Client: The target is a rubrerythrin diiron-binding domain-containing protein from Halobacteroidaceae. The site is a helical face near the end of its sequence, and the design is a 65-residue minibinder.

Target: MNNFTNKDLFRISKRLMEIKRDRAQTQRLNGDGLEHLLQEMYLSIEEQLRAAAYYRALADIAPNQFAAGMIEEFAADEREHAYQLQRAYERLTGETFVSEYEYEFDLNPDDYVEYLEERVIEETNDYKKYKSFYLMTDNNYLRDIFFNAMHDEMYHALREMYLIHRAMTDMGMM

Starting binder: DDEISDAFFDIIEVVDEFFESPSRDGSSNPKEFAEIAFSLARDVFPDNPELSKIFQDILKSFFGV

Predicted structure:
């Protein structure tokens, strides 16, 4: 039978109080931060749906099948991001997402390069946004969604710069 | 021409390597990836300084530099 010294009992009690305090503080921070992030995710679902519809319209006016096919891949990626965000939101909140908008775009083929330039900026902004979401949470399920979205947005921006190069070269614009 | 298209492919590969590496957490490695990518991108849009700036700004954003 071991005797505990007063020093041993103090150390054990102090450690238990530190564990309890840390757990309570972690729960409060995660709760507050998670609610904010979930609201940002809800808004982002609608933005991804808009982007998918925009890319479908852009693909319809693309100058060739290679460009159209690549832009259709971007549309599919944006829809998948919206689906993953929606599924995560509904699982974590119990609330149903309902899109309030139908998107219709009337794009002029003469402005194709300008549309790509606008998308490059929007994709770069979306990259920064999903990077910030990734940094806001320790939830691995959410981090995987945000990391994949970051990667696709970055990849879209780079491929759009390539499409601008090809369009300008094919038109003889030097 | 094919040389400029090859530069785009190489830039995409550099960005993919950075994105998949632990160094994306803000280590000194982002600077090394960025220097390679900027070197490749420097002359992609030789006659359009606005597009060249946009491309450089995109790369800066991705590498966090």
């Amino acid at each position: 039978m071991n005797n505990f010294t007063n020093k041993d009992l103090f150390r054990i009690s102090k450690r238990l109080m530190e564990i309890k305090r840390d757990r309570a503080q972690t729960q409060r921070l995660n709760g507050d931060g998670l609610e904010h992030l979930l609201q940002e995710m809800y808004l982002s679902i609608e933005e991804q749906l808009r982007a998918a519809a925009y890319y479908r319209a852009l693909a319809d006016i693309a100058p060739n099948q290679f460009a159209a096919g690549m832009i259709e891949e971007f549309a599919a990626d944006e829809r998948e991001h919206a689906y993953q965000l929606q599924r995560a939101y509904e699982r974590l909140t119990g609330e149903t997402f309902v899109s309030e908008y139908e998107y219709e775009f009337d794009l002029n083929p003469d402005d194709y390069v300008e549309y790509l330039e606008e998308r490059v900026i929007e994709e770069t902004n979306d990259y920064k946004k999903y990077k910030s979401f990734y940094l806001m949470t320790d939830n691995n399920y959410l981090r995987d969604i945000f990391f994949n979205a970051m990667h696709d947005e970055m990849y879209h921006a780079l491929r759009e710069m390539y499409l601008i190069h090809r369009a300008m070269t094919d038109m003889g614009m030097m | 021409d094919d040389e400029i298209s090859d530069a785009f492919f190489d830039i995409i590969e550099v960005v993919d390597e950075f994105f998949e590496s632990p160094s994306r957490d803000g280590s000194s490695n982002p600077k090394e990836f960025a220097e390679i990518a900027f070197s490749l991108a420097r002359d992609v849009f030789p006659d359009n300084p606005e597009l060249s700036k946009i491309f450089q700004d995109i790369l800066k954003s991705f590498f966090g530099v």

Consultant: The binder's first and third helices lie against that face. Every structure here is modelled, and every verdict on binding is a prediction drawn from that model, not a measurement. Each round is compared with the reference, the best design so far.

Client: Round 1 puts proline in place of the binder's Phe8 and tryptophan in place of Phe55. What happens?

Consultant: Both phenylalanines touch the target's Met161, and Phe8 also meets Tyr162 and His165. The pair comes out far behind in the prediction, with no reliable pose. Proline may disrupt the first helix, or tryptophan may crowd the interface.

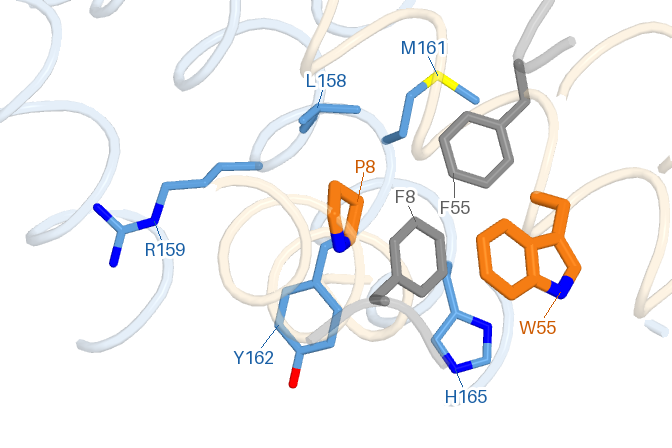
Proline in place of Phe8 and tryptophan in place of Phe55 near target Met161, Tyr162 and His165, with old side chains gray, new ones orange and target residues blue. The close-ups each come from a single predicted structure, whose polar contacts are dashed; some don't hold up in repeat predictions, and the text doesn't count them.

Client: Round 2 tries methionine in place of Ile12?

Consultant: Ile12 rests against the target's Tyr155 and Leu158. The mutant ranks worse, and its placement is uncertain. Both residues are hydrophobic, so isoleucine's particular shape probably matters.

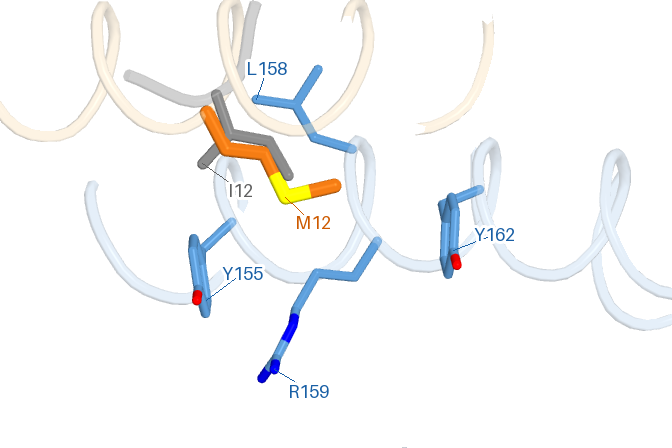
Methionine in place of Ile12, beside target Tyr155 and Leu158.

Client: What about histidine in place of Phe62 in round 3?

Consultant: Phe62 sits among the target's Tyr127, Met154, Ala157 and Leu158, with a backbone hydrogen bond to Tyr127. The predicted effect is strongly negative, and no dependable pose emerges. A smaller, polar ring likely suits this greasy patch poorly.

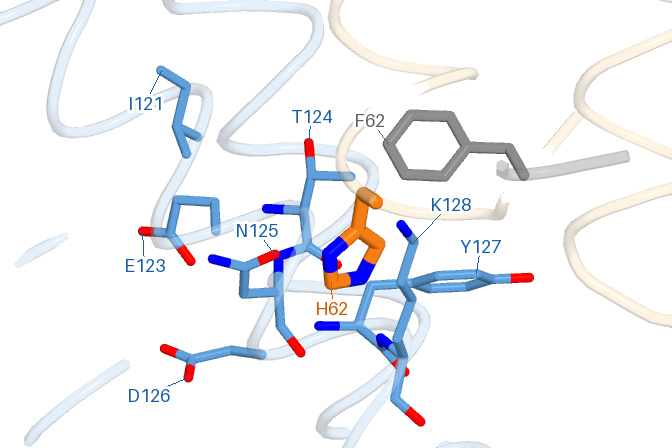
Histidine in place of Phe62, near target Thr124, Tyr127 and Lys128.

Client: Round 4 combines leucine in place of Phe19 with aspartate in place of Arg24.

Consultant: Phe19 touches the target's Tyr127, Phe147, Met150, His151 and Met154, while Arg24 leans on Phe147. This ranks far worse. With two mutations and no trustworthy pose, the cause stays open.

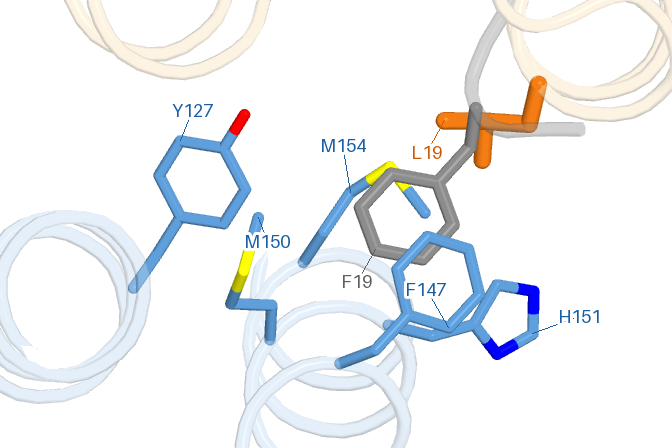
Leucine in place of Phe19, with target Tyr127, Phe147 and His151.

Client: Round 5 has phenylalanine in place of Asp47 and tryptophan in place of Phe62?

Consultant: Asp47, in a loop, only grazes the target's Met174, whereas Phe62 fills the patch beside Tyr127. The pair is predicted to diminish binding sharply, leaving the pose unresolved. Tryptophan may be too bulky, though the loop mutation could contribute.

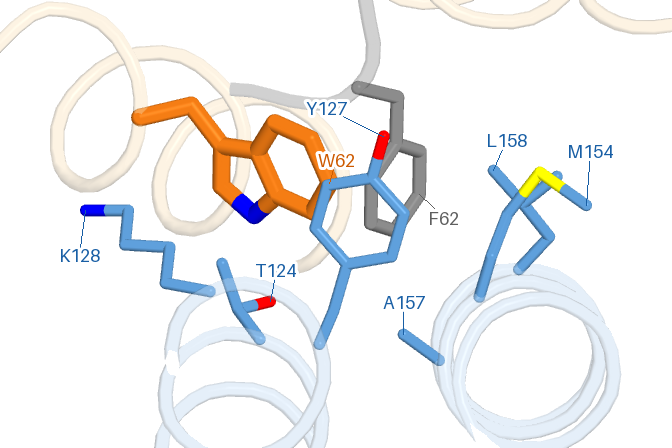
Tryptophan in place of Phe62, among target Tyr127, Met154 and Leu158.

Client: In round 6, how do leucine in place of Ser5 and asparagine in place of Leu51 fare?

Consultant: Ser5 brushes the target's Tyr162, His165 and Arg166, and Leu51 lies against Glu117, Ile164 and Met168. The variant falls far behind in the prediction, without a convincing pose. Losing Leu51's hydrophobic packing is one plausible cause.

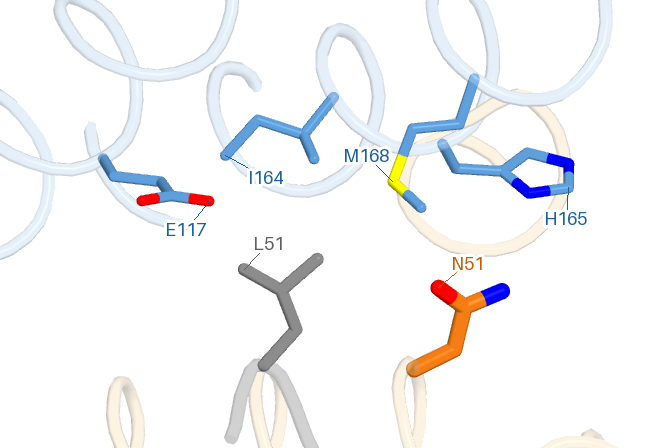
Asparagine in place of Leu51, near target Glu117, Ile164 and Met168.

Client: Round 7 is tyrosine in place of Asp16.

Consultant: Asp16 hydrogen-bonds to the target's His151. The mutant ranks much worse and has no clear placement. A large ring presumably cannot reproduce the short carboxylate's bond.

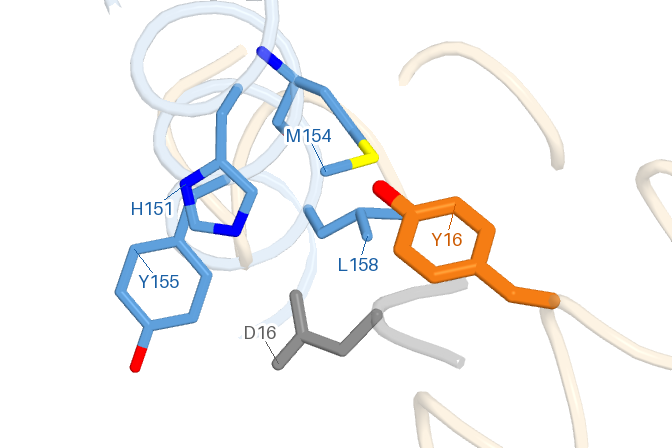
Tyrosine in place of Asp16, beside target His151 and Tyr155.

Client: And methionine in place of Leu51 in round 8?

Consultant: Leu51 bridges the target's Glu117, Ile164 and Met168. The predicted effect is negative. Methionine keeps Ile164 and reaches Met161 but loses the other two, suggesting that leucine's forked tip covers this spot better.

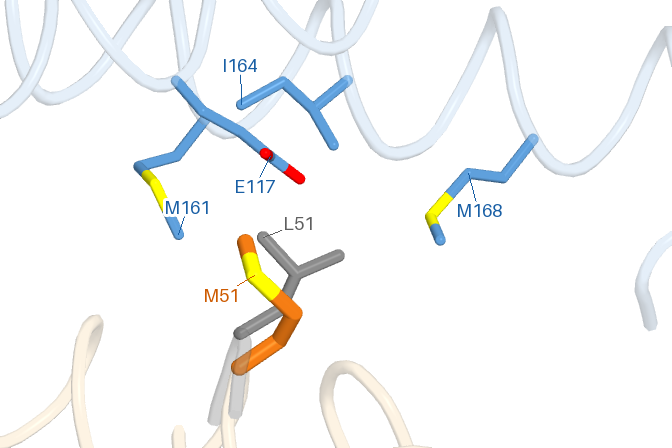
Methionine in place of Leu51, with target Glu117, Met161, Ile164 and Met168.

Client: Round 9 pairs valine in place of Ser61 with histidine in place of Phe62.

Consultant: Ser61 skims the target's Thr124, Tyr127 and Lys128, next to Phe62's hydrophobic patch. The pair ranks far worse, with no credible pose. Histidine alone already does that, so we learn little about valine.

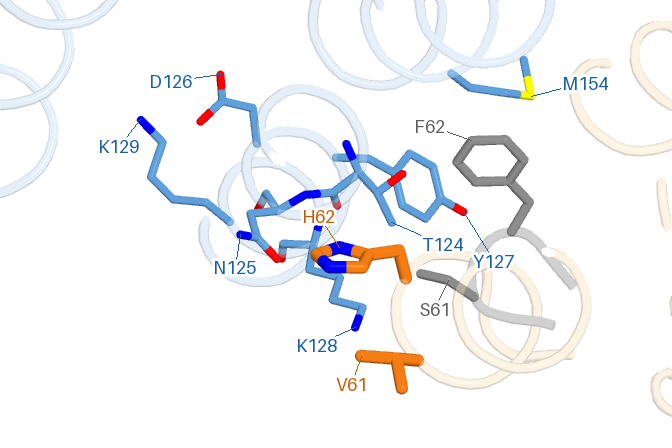
Valine in place of Ser61 and histidine in place of Phe62, near target Thr124, Tyr127 and Lys128.

Client: What does leucine in place of Ile54 do in round 10?

Consultant: Ile54, on the third helix, touches the target's Met161. The mutation is predicted to boost binding greatly and becomes the reference. Leu54 keeps Met161 and adds Val120, while the binder's Ile58 gains Thr124 and Ala157. Moving the branch farther from the backbone probably lets this helix settle more snugly.

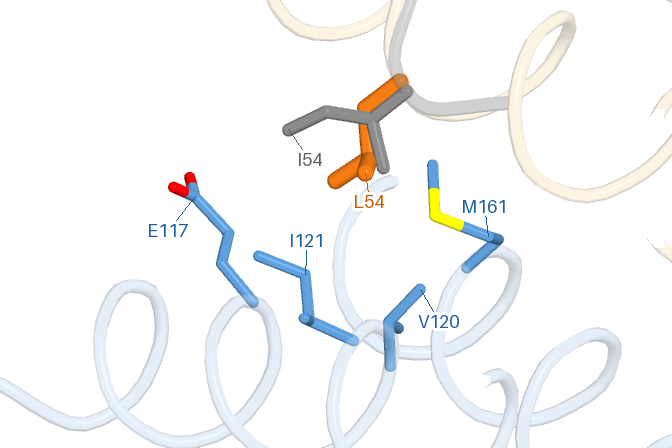
Leucine in place of Ile54, with target Val120 and Met161.

Client: Round 11 adds leucine in place of Ser5 and valine in place of Ile12?

Consultant: Ser5 hardly meets the target's Tyr162 and His165, while Ile12 covers Tyr155 and Leu158. The predicted effect is heavily negative, and the pose is undetermined. Valine may be too short, but neither mutation is isolated.

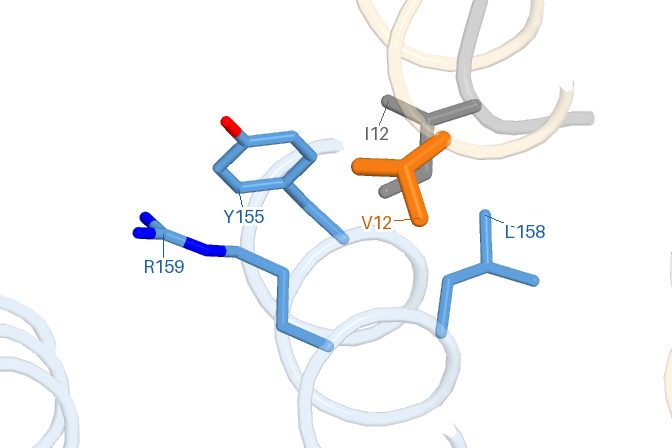
Valine in place of Ile12, near target Tyr155 and Leu158.

Client: Round 12 uses serine in place of Ile12 and isoleucine in place of Leu51.

Consultant: Ile12 contacts the target's Tyr155 and Leu158, and Leu51 contacts Glu117, Ile164 and Met168. The variant comes out well behind in the prediction, with no settled pose. Stripping one hydrophobic contact while reshaping another may explain it.

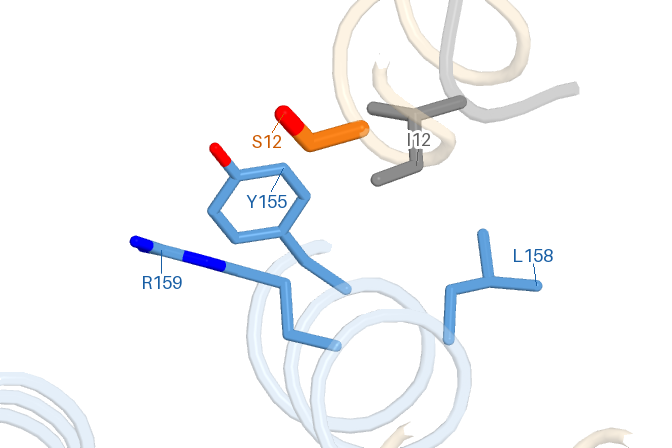
Serine in place of Ile12, near target Tyr155 and Leu158.

Client: How about round 13, leucine in place of Ile4 and isoleucine in place of Phe19?

Consultant: Ile4 rests on the target's His165, and Phe19 nestles among Tyr127, Phe147, Met150, His151 and Met154. This ranks far worse, again without a reliable pose. Isoleucine's branch near the backbone may fit position 19 badly, though either mutation could be responsible.

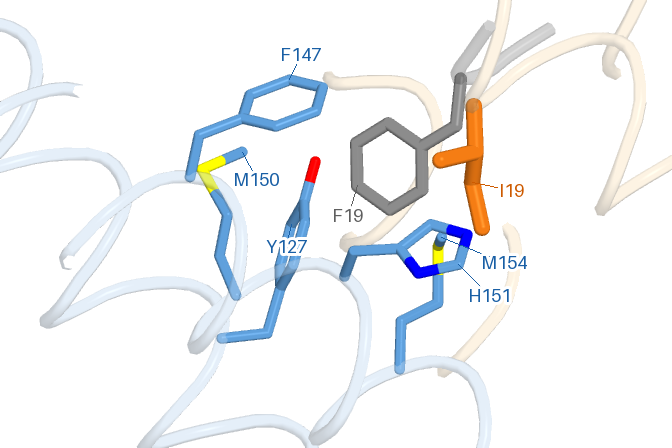
Isoleucine in place of Phe19, among target Tyr127, Phe147 and Met154.

Client: Round 14 brings leucine in place of Phe19 and phenylalanine in place of Pro22.

Consultant: Phe19 has those same five partners, and Pro22 makes no lasting target contact. The pair comes out far ahead in the prediction, and both mutations join the reference. Leu19 keeps every partner except Met150, and Phe22 reaches the target's Lys131 and Tyr134. Elsewhere, the binder's Ser23 gains Phe147 and Leu54 gains Glu117, while Phe9 loses Tyr162 and Ile58 loses Ala157. The new ring plausibly extends the interface, but the credit cannot be divided. Leu19 is evidently acceptable here, so round 4's loss may reflect the aspartate or the different surroundings.

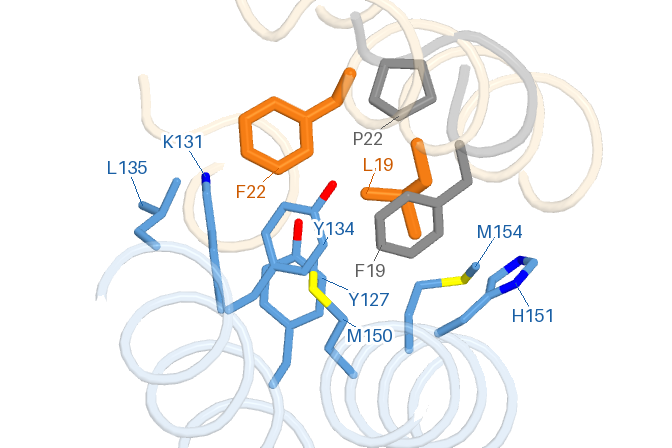
Leucine in place of Phe19 and phenylalanine in place of Pro22, with target Tyr127, Lys131 and Tyr134.

Client: Round 15 has serine in place of Asp16 and tyrosine in place of Phe62?

Consultant: Asp16 bonds to the target's His151, and Phe62 now touches Thr124 alongside its earlier partners. These are predicted to diminish binding severely, and no firm pose appears. Serine may not reach the histidine, or tyrosine's hydroxyl may resist burial.

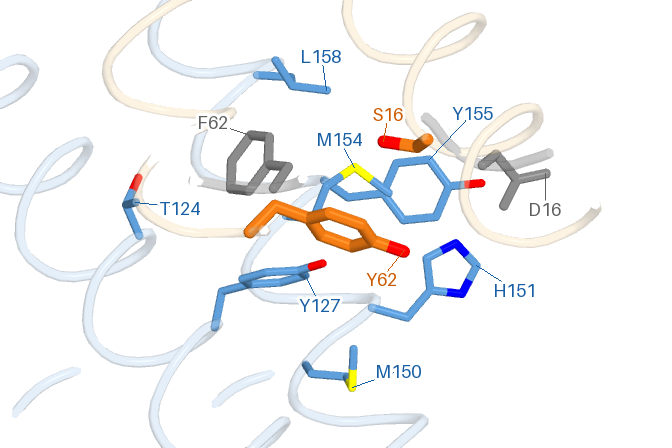
Serine in place of Asp16 and tyrosine in place of Phe62, near target His151, Tyr127 and Met154.

Client: In round 16, what of tryptophan in place of Ser5 and asparagine in place of Asp16?

Consultant: Ser5 just brushes the target's Tyr162, and Asp16 holds His151. The variant ranks far worse, and the pose shifts. Trp5 lies against Tyr162, but Asn16 has no steady partner. The binder's Phe8 loses His165, and Leu19 loses His151 and Met154. Either the added bulk or the missing charge could dislodge the first helix.

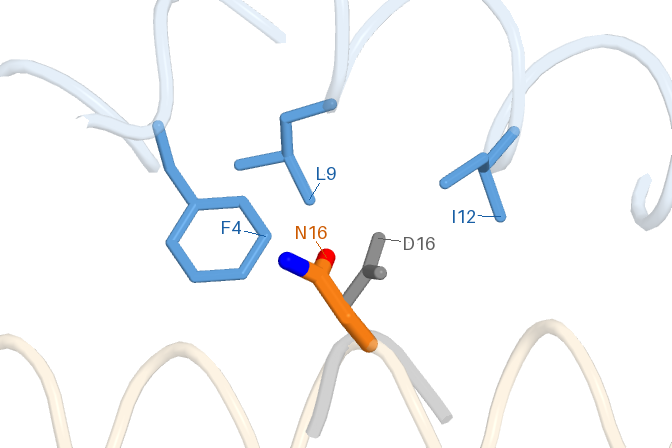
Asparagine in place of Asp16, with the target's own Phe4, Leu9 and Ile12.

Client: Round 17 puts methionine in place of Ile12 on the current reference.

Consultant: Ile12 still touches the target's Tyr155 and Leu158. The predicted effect is strongly negative, larger than in round 2, with an uncertain pose. This spot seems to prefer isoleucine's compact branching to a flexible chain.

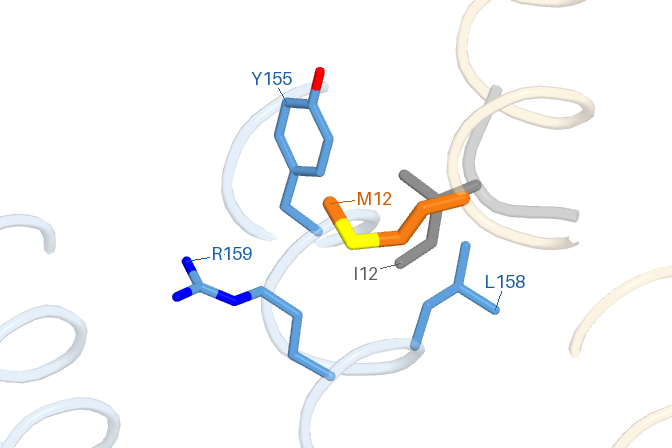
Methionine in place of Ile12, with target Tyr155, Leu158 and Arg159.

Client: Round 18 tries histidine in place of Ile4 and alanine in place of Phe45?

Consultant: Both old residues touch the target's His165, and Phe45, from a loop, also covers Met161 and Ile164. The pair lands far behind in the prediction, lacking a dependable pose. Together they probably remove too much hydrophobic cover.

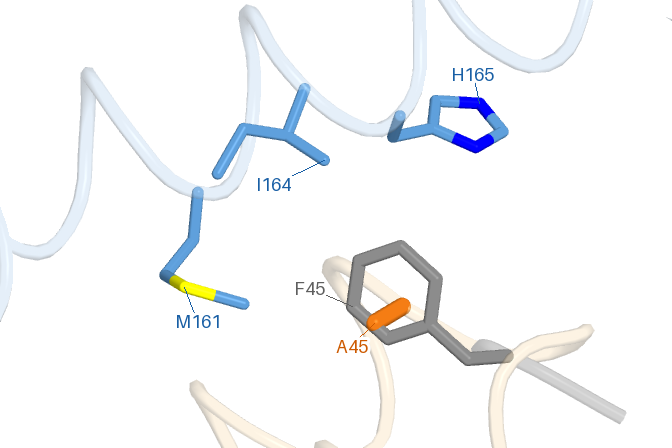
Alanine in place of Phe45, near target Met161, Ile164 and His165.

Client: And round 19, arginine in place of Ser23 with valine in place of Ser61?

Consultant: Ser23 touches the target's Phe147, while Ser61 only skirts Thr124, Tyr127 and Lys128. The pair ranks better and is kept. Arg23 retains Phe147 and forms a salt bridge with Asp144, and Val61 packs against all three residues that serine skirted. The binder's Ser5 gains Tyr162, while Leu54 loses Glu117. Charge pairing and fuller packing may both help.

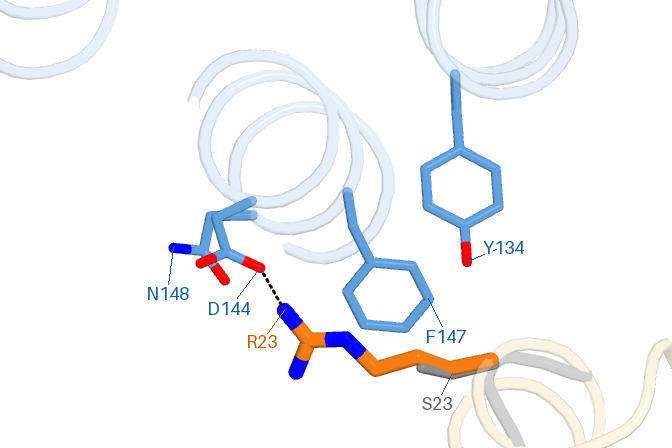
Arginine in place of Ser23, with target Asp144 and Phe147.

Client: Which design is best overall?

Consultant: That one, carrying Leu19, Phe22, Arg23, Leu54 and Val61. It ranks far better than the start, and its interface is confidently predicted.

Final binder: DDEISDAFFDIIEVVDEFLESFRRDGSSNPKEFAEIAFSLARDVFPDNPELSKLFQDILKVFFGV

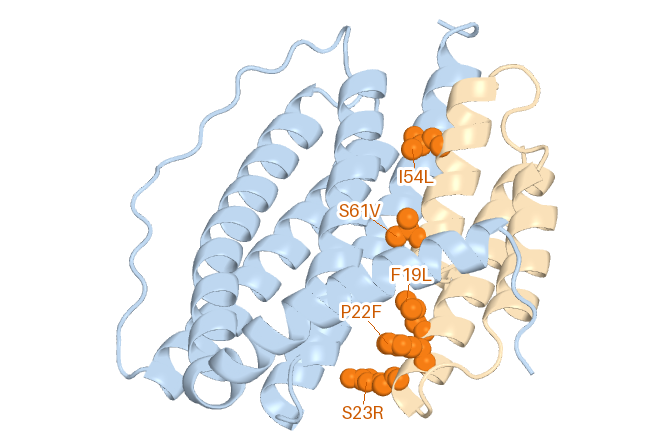
The final complex, with the target pale blue, the binder pale orange and side chains that differ from the start as orange spheres.

Client: So what does this target want?

Consultant: The predictions favor closely fitted hydrophobic side chains. These are the binder's Phe8, Phe45, Leu54 and Phe55 around the target's Met161, Ile12 against Tyr155 and Leu158, Leu51 against Ile164 and Met168, and Leu19 and Phe62 beside Tyr127 and Met154. They also favor Asp16 as the partner for His151.

At the edges, the favored design has an aromatic ring at 22 by Tyr134, a positive charge at 23 by Asp144 and a small hydrophobic residue at 61, though each arrives with a second mutation.

The predictions argue against methionine at 12 or 51, histidine at 62 and tyrosine at 16. More broadly, every variant that replaces Ile12, Asp16, Leu51 or Phe62 ranks worse, so avoid disturbing those four.